Student: The target is a Ricin B lectin domain-containing protein from Streptosporangiales, possibly just one domain of it: MRLCTTLRTTARAAASCAVTAIALTALSAPSAVADTGPPHGGGHGGGHDGGHDGGIVEIQTHADKCFDVAGISAEDRAPIIQFGCDEEVHQRFKIRRLPDGSVAIQTFSGKCLDILHGSPDDGAPLVQFRCHLNPNQRFRFAPASRGRVEIRTLAGKCLDVRGGSLDDGTPIVQFRCHGGANQRFHLASEPWSGM

The starting nanobody is: EVQLVESGGGVVQPGGSLRLSCAASGSISIFNQGAWYRQAPGKQRELVALIRSSGGTYSADSVKGRFTISRVNAKDTVYLQMNSLRPEDTALYYCYMARVTGFDVDAYWGQGTLVTVSS

In silico complex, binder last:
């Protein structure tokens, strides 16, 4: 079906944004086995106050870039990439704490970050997908150096800027945790949180 | 409202080239991003390439090194240069432009232009 029309996609996920703190509570992270990096405390993400869920954050990479919904897309399977930070909604993520202590990470379109196809493999792409909250949409924060965090998948792996690249458009993937800088992220509070 | 018109699709042999054009009915300077998507029969629509108003680009792994996206504001047009075409590139190609205003995203789609790669 082809239409040359104006389609307005309203993603008002944070019109009433609040500053929130993402406590690393009970992240009894399985940082034991293959985790070669020393854990450090203080890896709190952006804060959320006055709301019912976690806060809205930018997720900043080792390249001083941001997680970004490629294409500014509202569609399932849109890749998550790193891209120069622009403070726009496609680089903002809502952290939703779940009863089991994991988090869902929601995009501007109300979708969830998702390890594509539920793959346990290294290199599996991070995408957005309609929220179903199966294990491949659940993550845990583990403290890392310099106030950063690892973002652990339920396959026991880490979110990873592929190849350690500094470039715009580099995919975020799942990869074996190795403690490298490309697996350590800063969760920065949104400057205009709260209304 | 702004309308997007694709052109440049057609039938080519494997290894051939095409250039797709997406002409906007108004200034493209208001858009944060231009992009090309494609949809092959029976498959989900997928992002092929994007270009942000900052000049930064992304291309899907399946086309990286073969397809180049560009934008020319003076012509209000976004282009997709497709080289070394393969049969698996056969799809309906859609232009997409996004404008971000505060927390709202306005999405504009073209009607699609068919690319067929066959011998």
């Amino acid at each position: 079906m082809r239409l040359c029309t104006t389609l307005r996609t309203t993603a008002r996920a944070a019109a009433s944004c609040a500053v929130t703190a993402i406590a690393l509570t009970a992240l009894s992270a399985p940082s034991a086995v293959a985790d070669t990096g020393p854990p450090h405390g203080g890896g709190h993400g952006g804060g959320h106050d006055g709301g019912h869920d976690g806060g809205i954050v930018e997720i900043q990479t080792h390249a001083d870039k941001c997680f970004d919904v490629a294409g500014i897309s509202a569609e399932d399977r849109a890749p998550i990439i790193q891209f120069g930070c622009d403070e726009e909604v496609h680089q903002r993520f809502k952290i939703r704490r779940l009863p089991d202590g994991s988090v869902a990470i929601q995009t501007f379109s109300g979708k969830c970050l998702d390890i594509l196809h539920g793959s346990p493999d290294d290199g599996a792409p991070l995408v957005q997908f309609r929220c179903h909250l199966n294990p491949n949409q659940r993550f845990r924060f583990a403290p890392a150096s310099r106030g950063r965090v690892e973002i652990r998948t339920l396959a026991g792996k880490c979110l990873d800027v592929r190849g350690g690249s500094l470039d715009d458009g580099t995919p975020i993937v799942q990869f074996r945790c190795h403690g490298g800088a490309n697996q350590r992220f800063h969760l920065a509070s949104e400057p205009w949180s709260g209304m | 409202e702004v309308q997007l018109v694709e052109s440049g699709g057609g039938v080519v042999q494997p290894g051939g080239s095409l250039r797709l054009s997406c002409a906007a009915s108004g200034s493209i300077s208001i858009f944060n991003q231009g992009a090309w998507y494609r949809q092959a029969p029976g498959k989900q629509r997928e992002l092929v390439a994007l270009i942000r108003s900052s000049g930064g680009t992304y291309s899907a792994d399946s086309v990286k090194g073969r397809f180049t996206i560009s934008r020319v504001n003076a012509k209000d047009t976004v282009y997709l240069q497709m080289n070394s075409l393969r049969p698996e590139d056969t799809a309906l190609y859609y232009c997409y432009m996004a404008r971000v205003t505060g927390f709202d995203v306005d999405a504009y789609w073209g009607q699609g232009t068919l690319v067929t790669v066959s011998s």

Tutor: All structures and outcomes here come from comparing computed interfaces, not from measurement.

Student: Numbering sequentially along each chain, what does isoleucine in place of the nanobody's Ala107 do?

Tutor: It is expected to hurt badly. This CDR3 alanine only grazes target Leu7 and Thr9, and the mutant has no reliable placement. Isoleucine may be too bulky here.

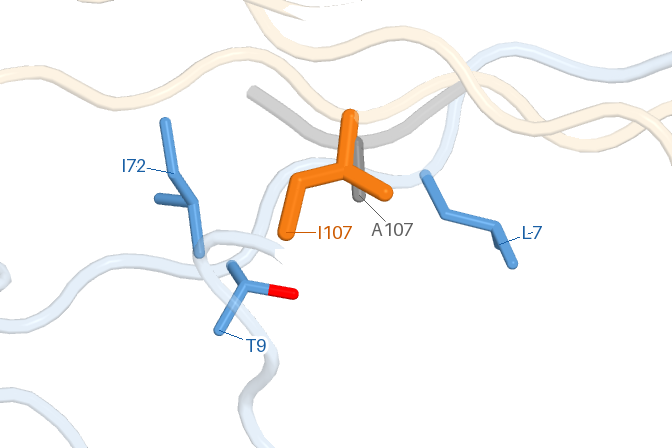
Isoleucine (orange, overlaid) in place of Ala107 (gray), near target Leu7, Thr9 and Ile72 (blue). Here and below, any dashes link polar atoms that lie close in one sampled model; the text goes by what most predictions agree on, which may be fewer bonds.

Student: Threonine in place of Tyr58?

Tutor: Predicted affinity is far lower. The CDR2 tyrosine rests against target Ile81 and Gly169, and without it the model cannot settle on a pose. Threonine is probably too short to cover that surface.

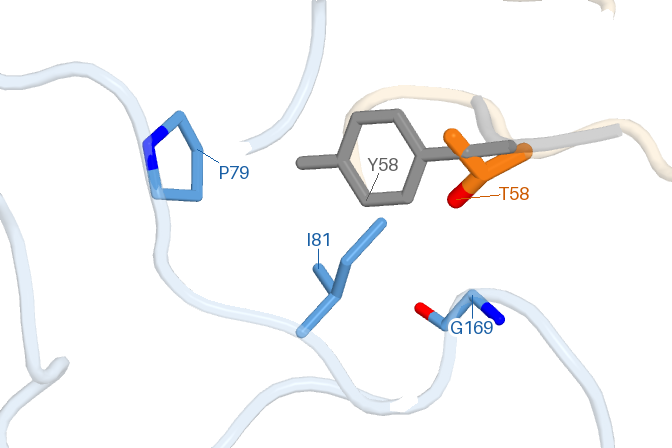
Threonine overlaid on Tyr58, near target Pro79, Ile81 and Gly169.

Student: Asparagine in place of Asp104, with threonine in place of Ala107?

Tutor: The modelled interface improves, making this mutant the incumbent. Position 104 loses its salt bridge to target Arg12, and Thr107 merely brushes target Leu7. Elsewhere, binder Tyr96 gains a hydrogen bond to the target's Gly71 backbone, while binder Phe103 leaves target Cys17. Neither edit can be credited alone.

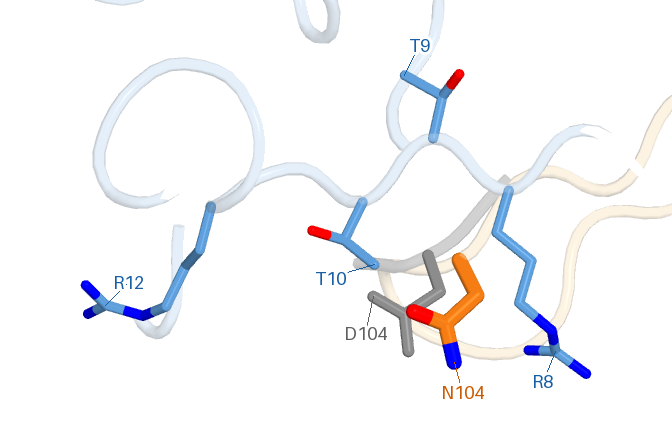
Asparagine in place of Asp104, near target Arg8, Thr10 and Arg12.

Student: Threonine in place of Gly56?

Tutor: The modelled interface deteriorates sharply, leaving no trustworthy pose. This CDR2 glycine lightly touches target Phe83 and Asp168. A branched side chain may crowd them or strain the loop.

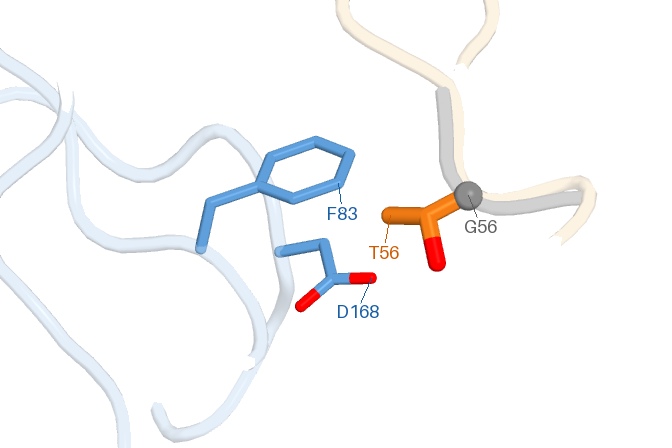
Threonine overlaid on Gly56, near target Phe83 and Asp168.

Student: Lysine in place of Arg52, and glutamine in place of Val100?

Tutor: Predicted affinity is lower. In CDR2, lysine keeps the salt bridge to target Asp68 and adds links to Asp86 and His90. In CDR3, glutamine hydrogen-bonds to the target's Val89 backbone. Both lose contact with target Ile72, so polar gains may not repay lost hydrophobic packing.

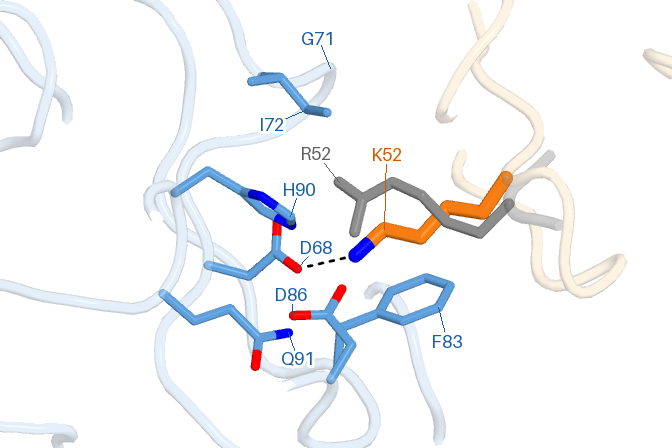
Lysine in place of Arg52, near target Asp68, Ile72, Asp86 and His90.

Student: Glutamate in place of both Gln33 and Asp106?

Tutor: The pair is expected to hurt, and the pose moves. Glu33 in CDR1 still lies against target Gly71 and Ile72, while Glu106 in CDR3 keeps the salt bridge to target Arg8 but loses the packing there. Burying a charge at 33 could be costly, though the edits are not separated.

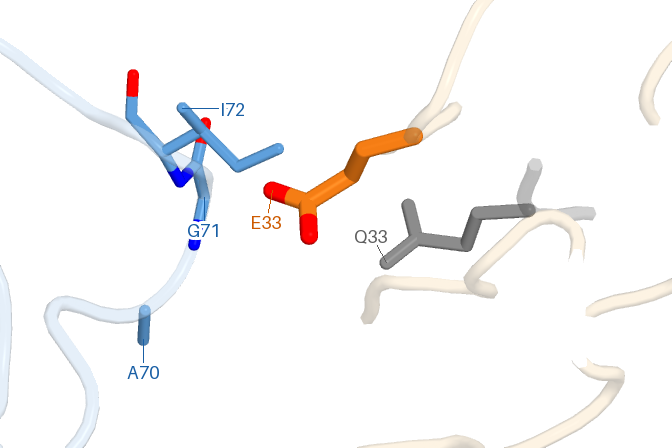
Glutamate in place of Gln33, near target Gly71 and Ile72.

Student: Glutamate in place of Val100?

Tutor: Predicted affinity is much lower, and the placement becomes uncertain. Valine sits against target Ile72 and Glu88, so glutamate would plausibly spoil a hydrophobic contact and bring like charges together.

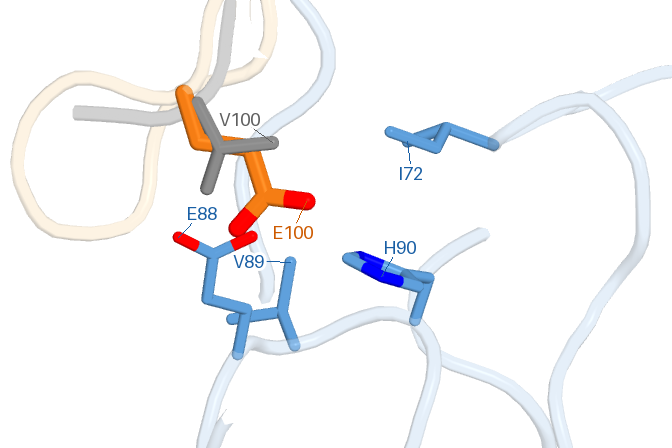
Glutamate overlaid on Val100, near target Ile72 and Glu88.

Student: Asparagine in place of Tyr96?

Tutor: The modelled interface improves greatly, and this becomes the incumbent. Tyrosine, at the base of CDR3, hydrogen-bonds to the backbone of target Gly71 and Ile72, whereas asparagine hardly reaches Gly71. The contacts don't explain the gain, though a smaller residue may let its neighbours settle better.

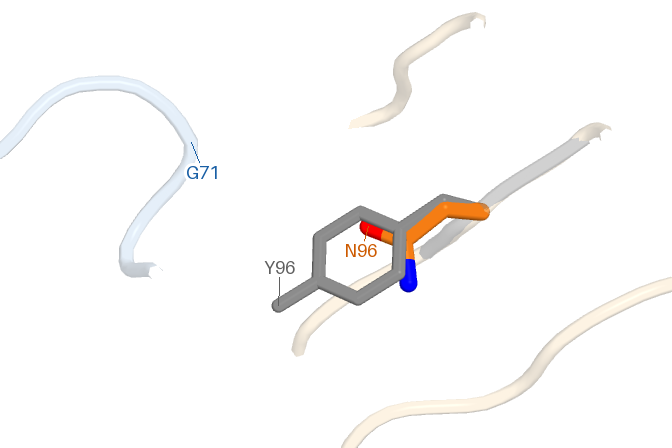
Asparagine in place of Tyr96, near target Gly71, with the earlier binder overlaid.

Student: Lysine in place of Arg52, now with aspartate in place of Asn104?

Tutor: This is expected to hurt considerably. Aspartate restores the salt bridge to target Arg12, and lysine adds one to Asp86 but again abandons Ile72. Both lysine mutants suggest that arginine's broad, flat end fits better, although neither isolates it.

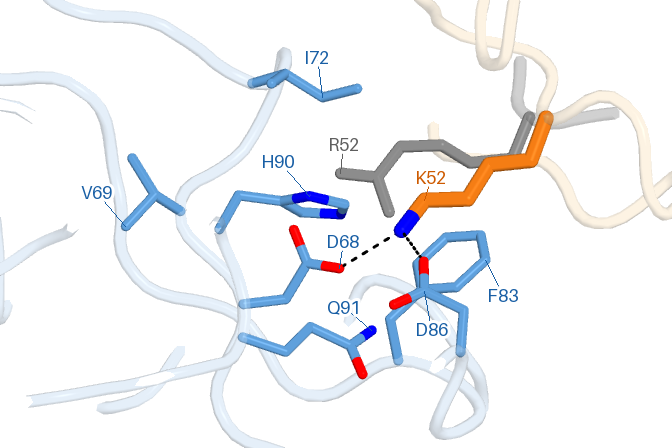
Lysine in place of Arg52, near target Asp68, Ile72, Phe83 and Asp86.

Student: Leucine in place of Ser54, and tryptophan in place of Tyr58?

Tutor: Predicted affinity is far lower. Serine in CDR2 skims target Phe83, while leucine finds no lasting partner. Tryptophan retains target Ile81 and Gly169, even adding a hydrogen bond to the latter's backbone. These contacts leave the drop unexplained.

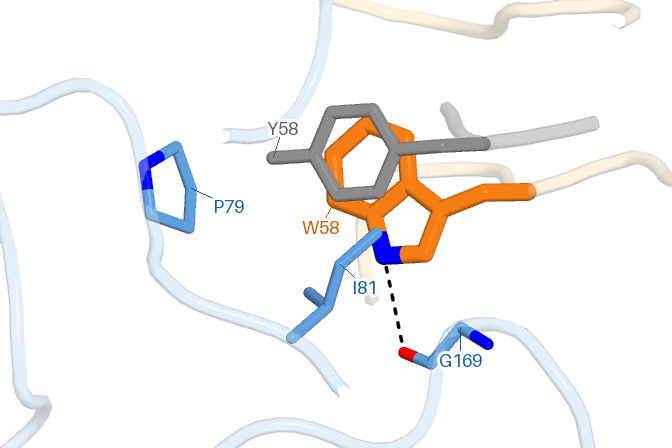
Tryptophan in place of Tyr58, near target Pro79, Ile81 and Gly169.

Student: Leucine in place of Tyr108?

Tutor: The modelled interface is about as good, and the incumbent stays. This CDR3 tyrosine only brushes target Thr6, Leu7 and Arg8, so little seems lost when leucine lets go of them.

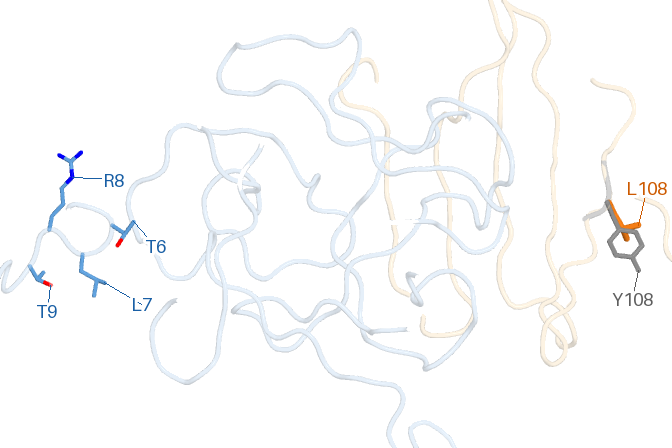
Leucine in place of Tyr108, near target Thr6, Leu7 and Arg8.

Student: Tyrosine in place of Arg52, with glutamate in place of Asn104?

Tutor: The modelled interface deteriorates markedly. Tyrosine keeps target Ile72 and Phe83 but offers Asp68 a hydrogen bond instead of a salt bridge, and binder Leu50 loses Phe83. Glu104, like asparagine, has no consistent partner. Position 52 may need charge as well as packing.

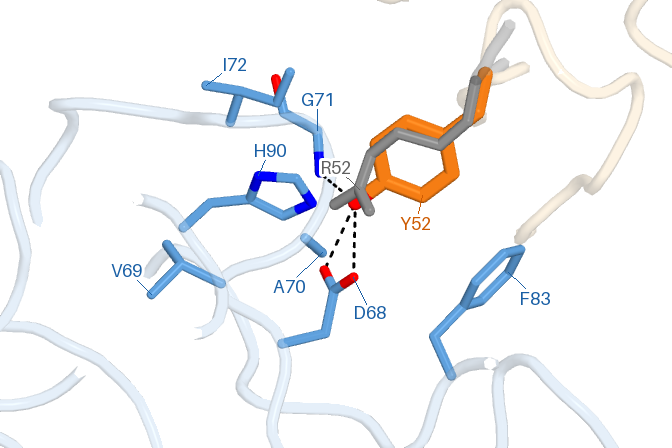
Tyrosine in place of Arg52, near target Asp68, Ile72, Phe83 and His90.

Student: Methionine in place of Leu50?

Tutor: It is expected to help, and the mutant takes over as incumbent. Both side chains lie against target Ala70 and Phe83, but binder Gln33 gains a hydrogen bond to the target's Ile72 backbone. Flexible, unbranched methionine may let CDR2 fit more snugly.

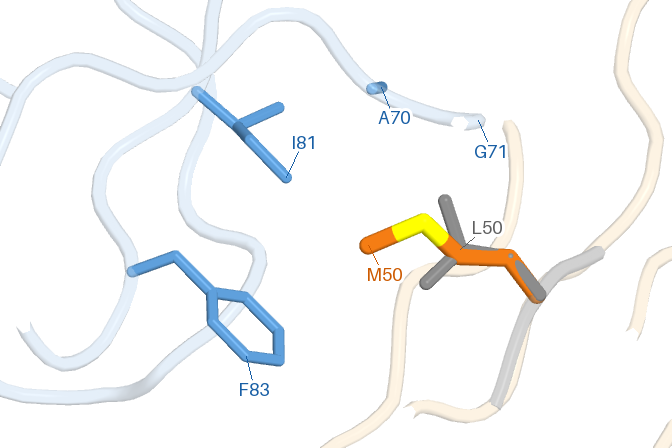
Methionine in place of Leu50, near target Ala70 and Phe83.

Student: Phenylalanine in place of Tyr58, and leucine in place of Val105?

Tutor: Predicted affinity is lower. Phenylalanine keeps tyrosine's neighbours and adds target Ala70. Leucine in CDR3 still meets target Ile72 and Phe108, but the backbone hydrogen bond to Ala11 disappears. The pose shifts, binder Arg52 loses target His90, and binder Lys64 nears the like-charged target Arg162. Either edit could be responsible.

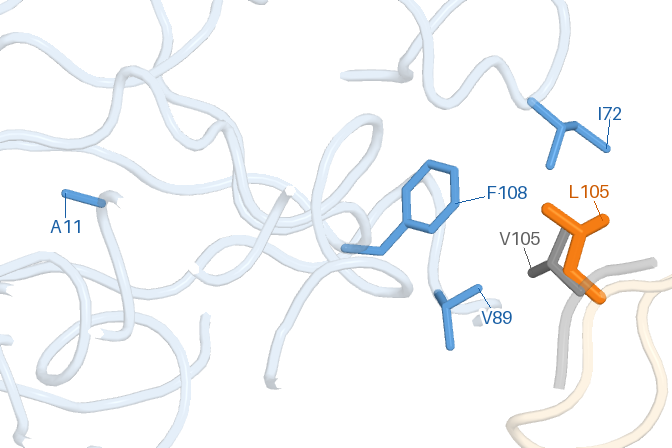
Leucine in place of Val105, near target Ala11, Ile72 and Phe108.

Student: Phenylalanine in place of Ala98?

Tutor: It is expected to hurt severely, with no dependable pose remaining. This CDR3 alanine sits directly against target Ile72, probably leaving no room for a ring.

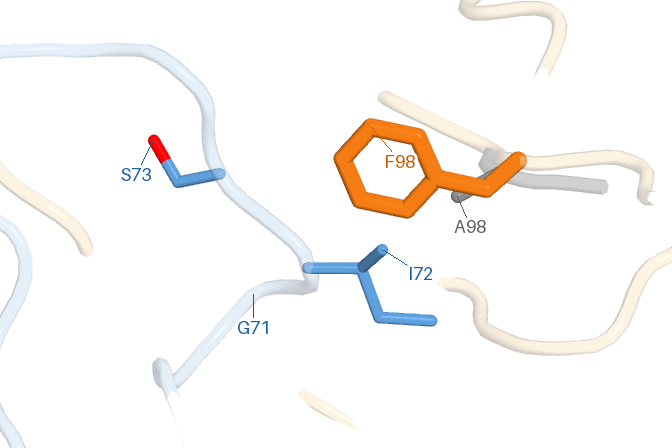
Phenylalanine overlaid on Ala98, near target Gly71, Ile72 and Ser73.

Student: Tryptophan in place of Phe103, and alanine in place of Thr107?

Tutor: Predicted affinity is essentially unchanged, so the incumbent remains. Tryptophan keeps target Val89 and trades Ala13 and Ala15 for Arg92, while alanine loses threonine's hydrogen bonds to the target's Thr9 backbone. This stretch of CDR3 may be tolerant, or the edits may offset each other.

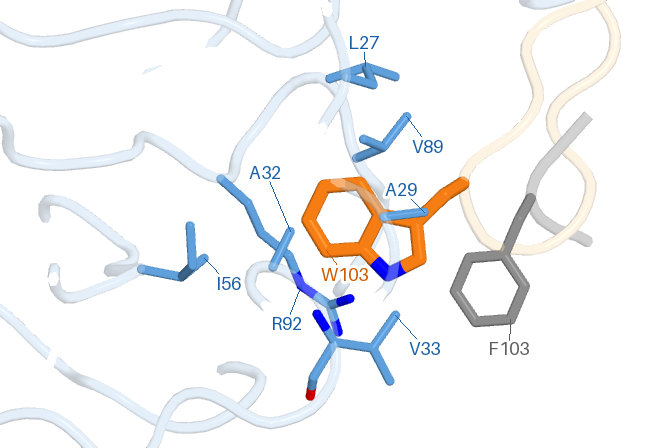
Tryptophan in place of Phe103, near target Val89 and Arg92.

Student: Isoleucine in place of Phe103?

Tutor: It is expected to make little difference and is not carried forward. The backbone hydrogen bond to target Ala13 survives, while the ring's packing against Ala13, Ala15 and Val89 goes. That packing therefore seems dispensable.

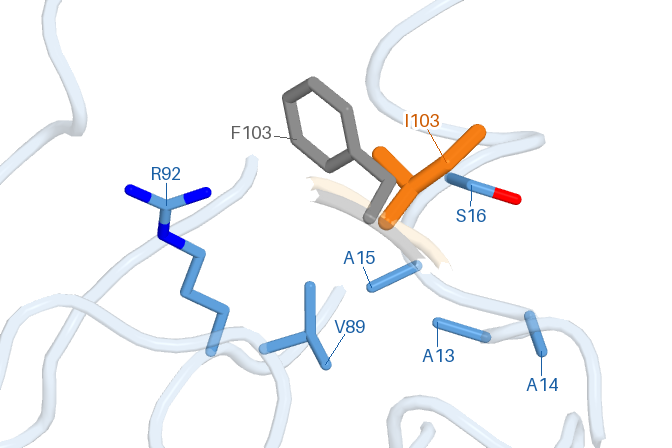
Isoleucine in place of Phe103, near target Ala13, Ala15 and Val89.

Student: Which design is best overall?

Tutor: The one carrying Met50, Asn96, Asn104 and Thr107, whose modelled interface is confident and far better than the start's: EVQLVESGGGVVQPGGSLRLSCAASGSISIFNQGAWYRQAPGKQRELVAMIRSSGGTYSADSVKGRFTISRVNAKDTVYLQMNSLRPEDTALYYCNMARVTGFNVDTYWGQGTLVTVSS

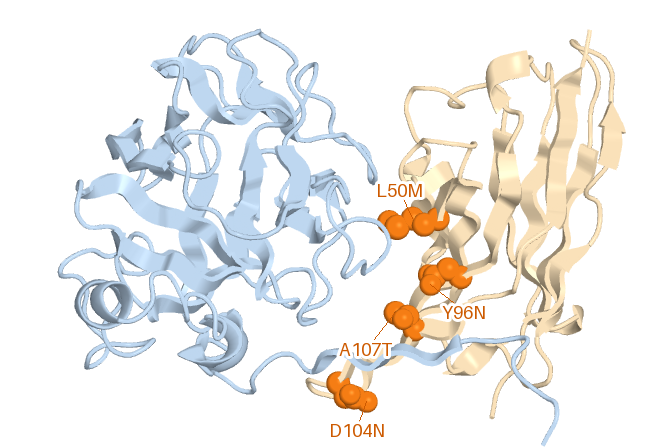
The final complex, with the target pale blue, the binder pale orange and the changed side chains as orange spheres.

Student: What does this target want from a binder?

Tutor: The predictions favor close packing around target Ile72 and Phe83. On the binder, that means small Ala98, hydrophobic Val100 and Val105, and flexible Met50, with neutral Gln33 bonding to the target backbone. Arg52 combines packing with a salt bridge to target Asp68, and Tyr58 covers target Pro79, Ile81 and Gly169. Position 96 does much better with asparagine than tyrosine.

CDR3 and the framework after it also pair, backbone to backbone, with the target from Leu7 to Ala13, where the side chains at binder positions 103 and 108 seem to matter little. Framework Arg45 and Asp61 form salt bridges with target Glu75 and Arg162.

The predictions argue against added bulk at binder positions 56 and 98, isoleucine at 107, threonine at 58 and an acid at 100. They also discourage trading packing at target Ile72 for extra polar contacts.